# A nanobody against a bacterial N-acetyltransferase

The target is a bacterial N-acetyltransferase, or possibly one domain of it.

Target sequence: MPYPIHHQEEDSKGAFYVEKLGQRIAEMTYSRTNASMIIIDHTDVDESLRGEGVGRQLLDALVAWARSSGTKVLPLCPFAKAQFGKDASIRDVLV

Starting nanobody: QVQLVESGGGLVQAGGSLRLSCAASGRTFSIYAAGWFRQAPGKEREFVAVVRFSDGKADYAHSVKGRFTISRDNAKNTVYLQMNSLKPEDTAVYYCAVLARLGGGPYHLYWGQGTQVTVSS

The site spans strands carrying the target's Thr33, Met37, Ile39, Asp41, His42, Leu74 and Pro75, a loop with Leu76 and Cys77, and a helix with Pro78 and Lys81. Both chains are numbered sequentially, with no antibody numbering scheme.

All structures and binding effects here are computed rather than measured, and may be mistaken. Each candidate is built from and compared with the baseline, the best design up to that point.

## CDR1 and CDR3 around the target's Leu76, Asp41 and Ile39

The first candidate has serine in place of both Tyr32 and Pro106, and predicted affinity is about unchanged. The binder's Tyr32 lies against the target's Leu76, whereas neither serine makes a lasting contact. The framework's Glu44 gains a hydrogen bond to the target's Ser36, which may offset the lost packing.

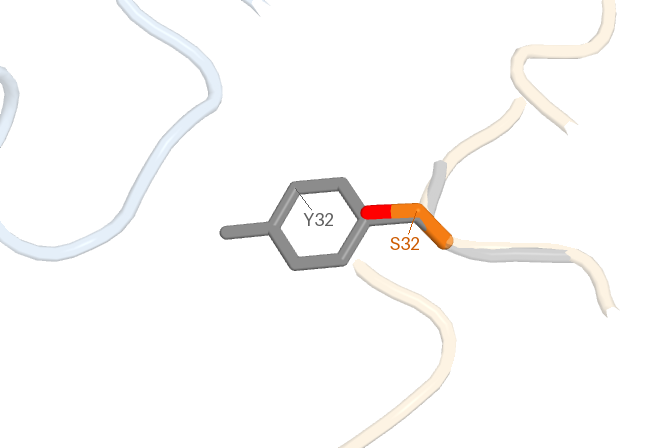
Serine (orange) in place of Tyr32 (gray), with no target residue near enough to draw in the blue used for the target in close-ups. Only one of the repeated predictions is pictured each time, with dashes for its possible hydrogen bonds; the text counts only contacts that most of the models share.

With lysine in place of Leu99, the nanobody is far less likely to bind, by the model. Leucine rests against the target's Asp41, and the mutant has no reliable pose. Although lysine could in principle pair with aspartate, this spot probably suits a nonpolar side chain better than a charge.

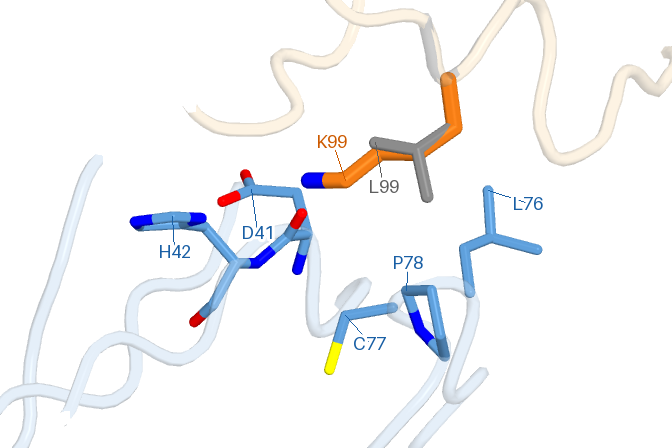
Lysine in place of Leu99, overlaid on the baseline pose by the target's Asp41, His42, Leu76, Cys77 and Pro78.

Glutamine in place of Tyr107 leaves predicted affinity level. The tyrosine only grazes the target's Asp41 and His42. Glutamine forms a backbone hydrogen bond to the target's Lys13, which the binder's His108 now also touches, but these additions bring no evident benefit.

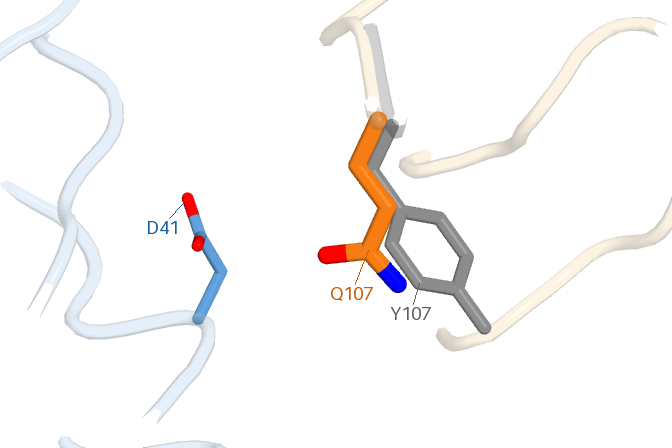
Glutamine in place of Tyr107, near the target's Asp41.

Alanine in place of Leu109 gives much lower predicted affinity. Leucine covers the target's Ile39, and without it the model cannot place the nanobody with confidence. A methyl group is presumably too short to shield that hydrophobic surface.

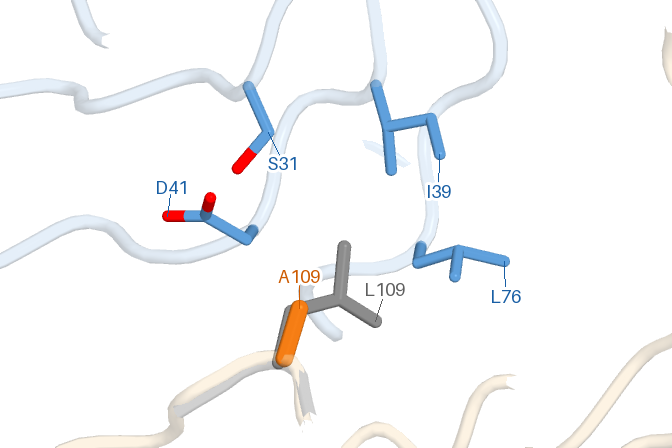
Alanine in place of Leu109, overlaid on the baseline pose by the target's Ser31, Ile39, Asp41 and Leu76.

Methionine in place of Pro106, with phenylalanine in place of Leu109, lowers predicted affinity. Methionine brushes the target's Thr29, where proline has no steady partner. Phenylalanine keeps Ile39 and also reaches the target's Ser31 and Thr33. The ring may fit less well despite its wider reach, but either mutation could be responsible.

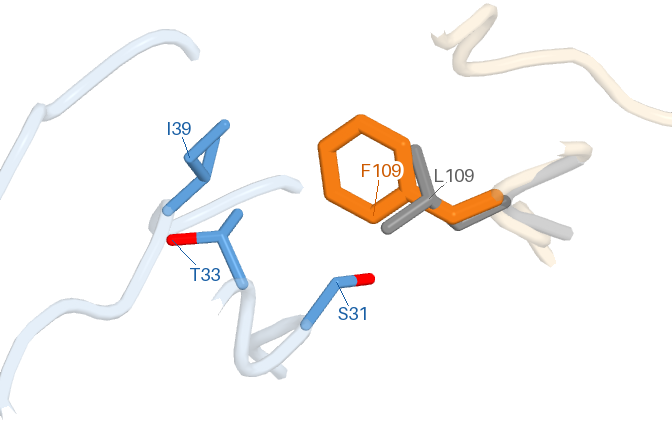
Phenylalanine in place of Leu109, beside the target's Ser31, Thr33 and Ile39.

The next candidate has glutamate in place of Pro106 and threonine in place of Tyr107, and the model rates it more likely to bind. Glu106 just reaches the target's Lys13. Thr107 hydrogen-bonds to Lys13 and Asp41, turning tyrosine's glancing contact into a polar one. The binder's Tyr32 also gains a hydrogen bond to the Asp41 backbone, and Leu99 reaches Ile39. A small hydroxyl side chain plausibly suits this charged edge, although the two effects cannot be separated. Both mutations enter the baseline.

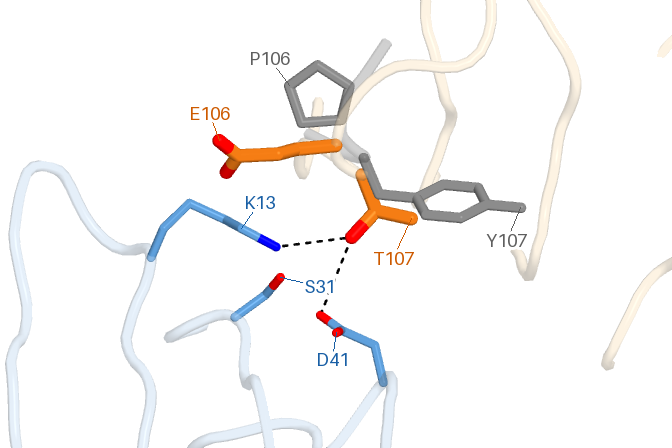
Glutamate in place of Pro106 and threonine in place of Tyr107, with the target's Lys13, Ser31 and Asp41.

## The target's stretch from Leu74 to Lys81 and its surroundings

Predicted affinity is higher with tyrosine in place of Arg52, in CDR2. Arginine hydrogen-bonds to the backbone of the target's Leu76. Tyrosine bonds to the Pro75 backbone instead and lies against Leu76 and Lys81, probably gaining from its flat ring and from removing a positive charge near the lysine. The pose shifts too: the binder's Tyr32 leaves Asp41 and Leu76 for Pro78, its Ala33 meets Leu76, and its Phe37 reaches Ile39. Tyr52 is carried forward.

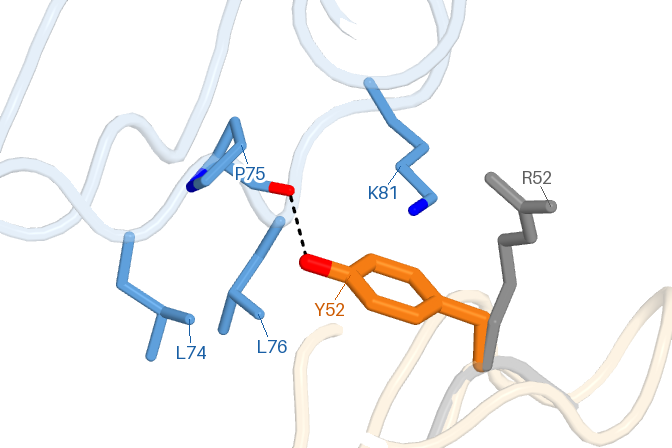
Tyrosine in place of Arg52, among the target's Leu74, Pro75, Leu76 and Lys81.

Combining lysine in place of Ala33 with valine in place of Leu99 makes binding far less likely in the model. In the baseline, Ala33 touches the target's Leu76, and Leu99 sits against Asp41, Leu76 and Cys77. No dependable pose emerges for the candidate. Lysine may crowd the space, valine may underfill it, or both.

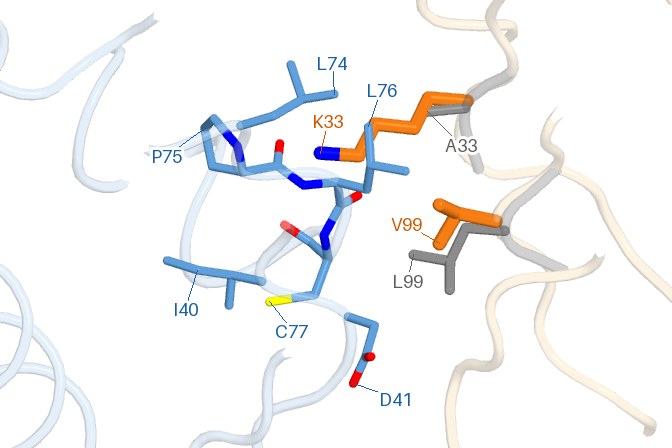
Lysine in place of Ala33 and valine in place of Leu99, overlaid on the baseline pose by the target's Ile40, Asp41 and Leu74 through Cys77.

Valine in place of Leu99, now with isoleucine in place of Thr107, gives sharply lower predicted affinity. Valine keeps the target's Leu76 but loses Asp41 and Cys77. Isoleucine leans on His42, whereas threonine only skims Asp41 and His42 in the shifted pose. Valine's shorter reach is a plausible cause, though it is never tested alone.

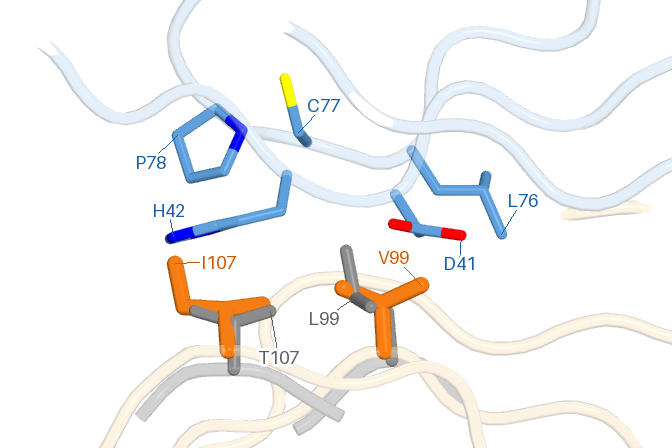
Valine in place of Leu99 and isoleucine in place of Thr107, with the target's Asp41, His42, Leu76, Cys77 and Pro78.

Tryptophan in place of Tyr32 makes little difference to predicted affinity. Both rings rest on the target's Pro78, and the larger one finds no new partner.

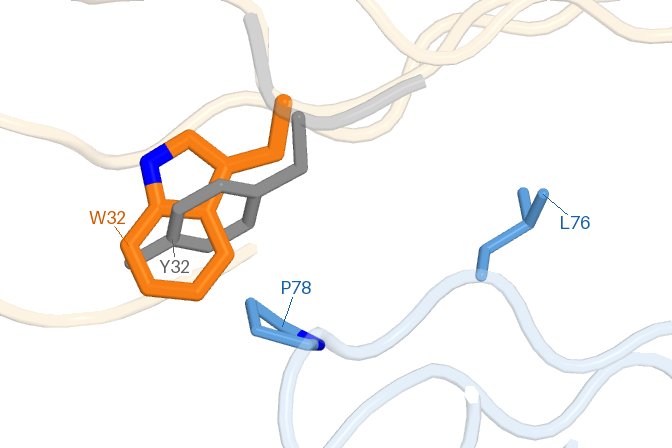
Tryptophan in place of Tyr32, near the target's Leu76 and Pro78.

With threonine in place of Tyr52, the design is less likely to bind, by the model. Threonine touches and hydrogen-bonds to the target's Lys81, but loses tyrosine's bond to the Pro75 backbone and its packing on Leu76. The binder's Val50 also parts from Leu74. Threonine seems too short to span this stretch.

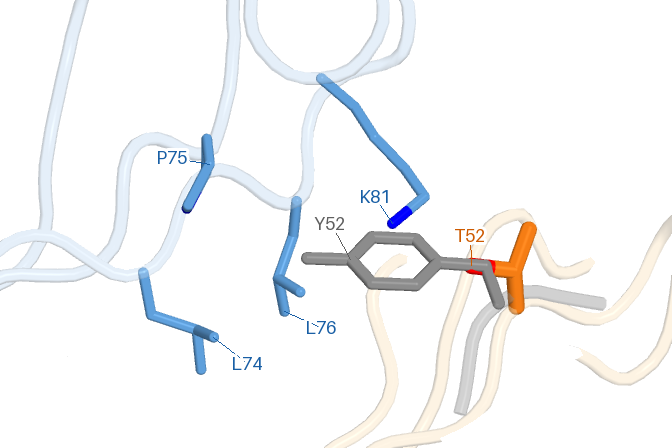
Threonine in place of Tyr52, with the target's Leu74, Pro75, Leu76 and Lys81.

Serine in place of Ala33, together with aspartate in place of Lys57, raises predicted affinity. Serine keeps alanine's contact with the target's Leu76 and adds a hydrogen bond to its backbone. Lys57 has no lasting partner, while aspartate forms a salt bridge with the target's Lys81. Either could account for the gain, and both join the baseline.

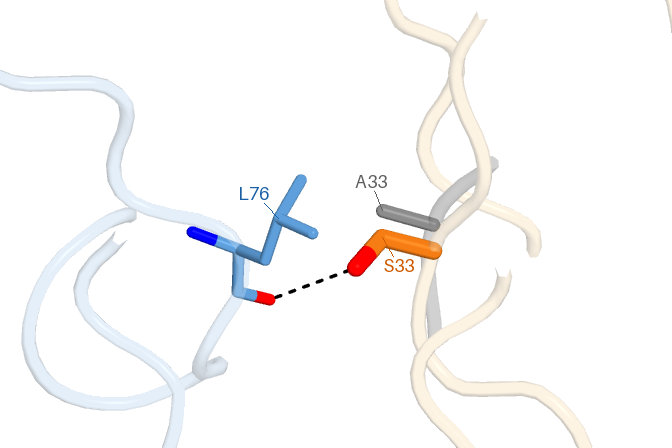
Serine in place of Ala33, beside the target's Leu76.

Predicted affinity falls with aspartate in place of Tyr52. Aspartate stays against the target's Lys81 and forms a salt bridge with it, and the binder's Thr107 gains hydrogen bonds to His42 and the Asp41 backbone. However, the Pro75 bond disappears, along with the binder's Ser33 bond to Leu76 and Val50 contact with Leu74. As with threonine, engaging Lys81 apparently cannot replace tyrosine's hold on the neighboring strand.

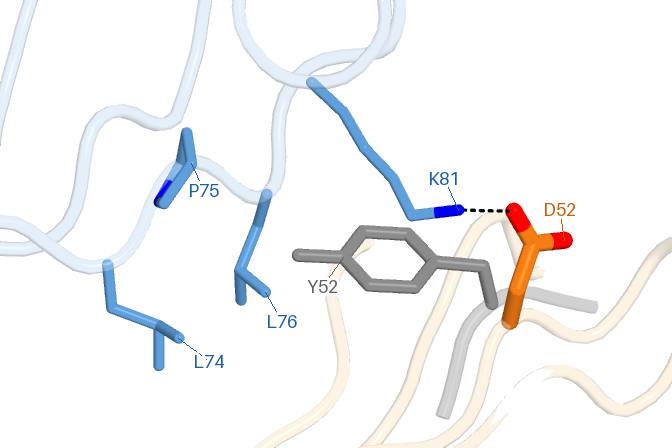
Aspartate in place of Tyr52, with the target's Leu74, Pro75, Leu76 and Lys81.

A candidate with lysine in place of Ser33 and glutamate in place of Tyr52 is much less likely to bind, according to the model. It replaces the residues that bond to the target's Leu76 and Pro75 backbones, and no trustworthy pose results. This fits the idea that position 33 lacks room for lysine, but losing the tyrosine may matter as well.

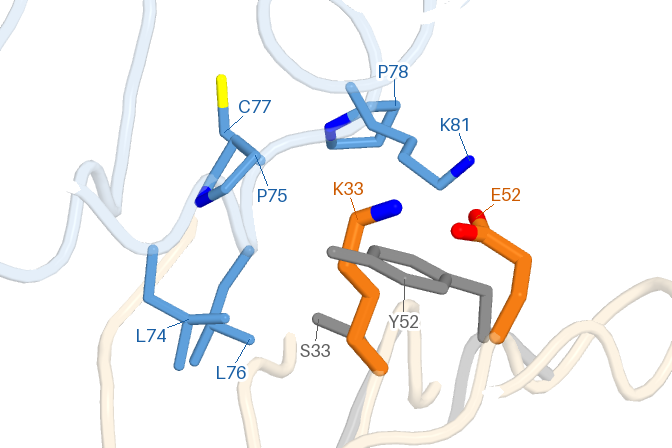
Lysine in place of Ser33 and glutamate in place of Tyr52, overlaid on the baseline pose by the target's Leu74 through Pro78 and Lys81.

## The binder's position 32 and other loop positions

Tryptophan in place of Tyr32, paired with valine in place of Leu109, has lower predicted affinity. Tryptophan keeps the target's Pro78, while valine touches Asp41 rather than Ile39. The binder's Leu99 loses Cys77 and its Glu44 loses a bond to the Ala35 backbone, although Thr107 gains one to His42. Since tryptophan alone is neutral on an earlier baseline, valine is the likelier cause.

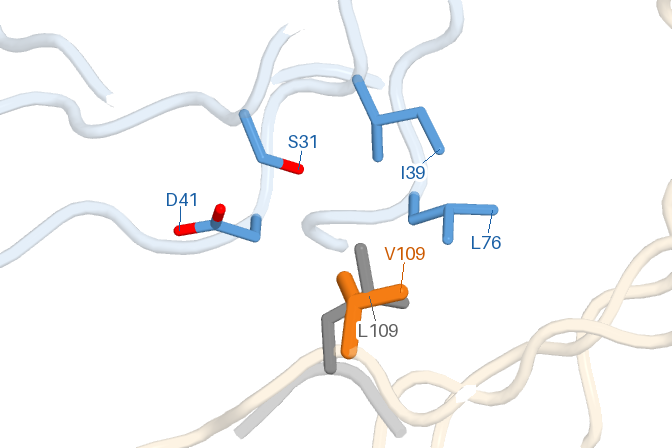
Valine in place of Leu109, with the target's Ser31, Ile39, Asp41 and Leu76.

Predicted affinity holds roughly steady with aspartate in place of Tyr32 and asparagine in place of Asp57. Aspartate still meets the target's Pro78. Asparagine gives up the salt bridge and only grazes Lys81, while the binder's Thr107 gains hydrogen bonds to His42 and the Asp41 backbone. The salt bridge may be dispensable, or other changes may compensate.

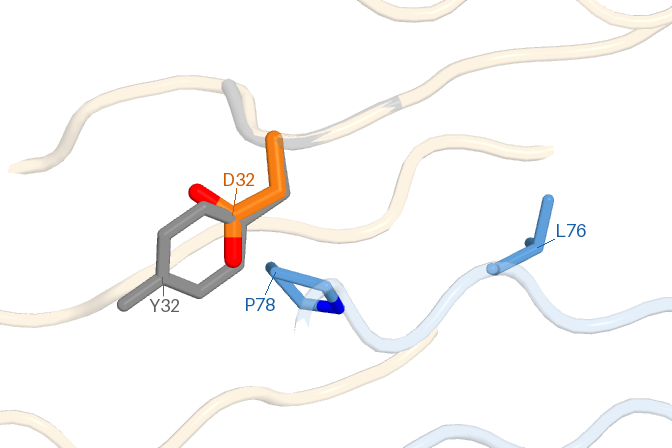
Aspartate in place of Tyr32, near the target's Leu76 and Pro78.

Arginine in place of Tyr32, with leucine in place of Ala100, leaves the nanobody less likely to bind, by the model. Arginine retains the target's Pro78, and neither residue at position 100 makes a steady contact. The binder's Leu99 loses Cys77, hinting at a disturbed CDR3, but the contacts do not show which mutation is responsible.

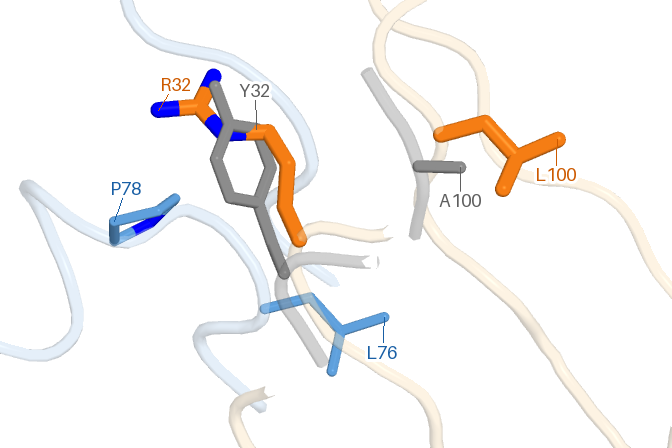
Arginine in place of Tyr32 and leucine in place of Ala100, with the target's Leu76 and Pro78.

## The resulting interface

The best design carries Ser33, Tyr52, Asp57, Glu106 and Thr107. Its predicted affinity is far higher than that of the starting nanobody, and its interface is modelled with confidence.

Final sequence: QVQLVESGGGLVQAGGSLRLSCAASGRTFSIYSAGWFRQAPGKEREFVAVVYFSDGDADYAHSVKGRFTISRDNAKNTVYLQMNSLKPEDTAVYYCAVLARLGGGETHLYWGQGTQVTVSS

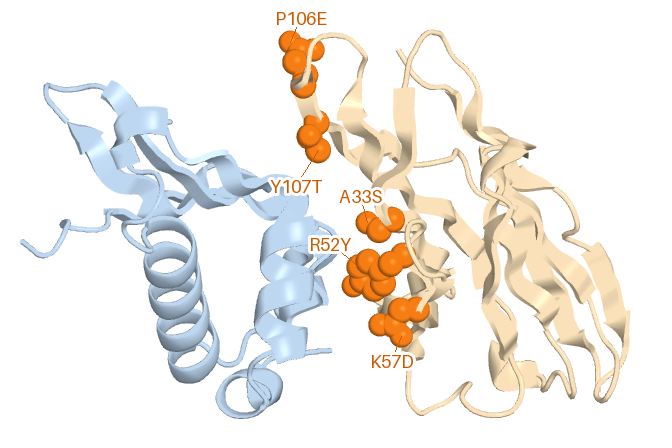
The final complex, with the target in pale blue, the binder in pale orange and the side chains that differ from the start as orange spheres.

The predictions favor a hydrophobic core, with the binder's Leu99 against the target's Asp41, Leu76 and Cys77, and its Leu109 on Ile39. Framework residues, never mutated here, extend that core: Phe37, Phe47 and Trp111 between them cover the target's Thr33, Met37, Ile39, Leu74 and Val95, while Glu44 and Arg45 engage Asn34 and Ala35.

Beside the core, the model prefers tyrosine at binder position 52, linking the target's Pro75 backbone and Lys81, and a small residue at 33, where serine can bond to the Leu76 backbone. Asp57 near the target's Lys81 and the Glu106–Thr107 pair are reasonable choices, though their individual contributions are unresolved. Binder position 32, over Pro78, tolerates quite different side chains.

The predictions argue against lysine at binder position 99, alanine at 109, and short polar or acidic replacements for Tyr52. Lysine at 33, valine at 99, and valine or phenylalanine at 109 also look best avoided, although that evidence comes only from paired mutations.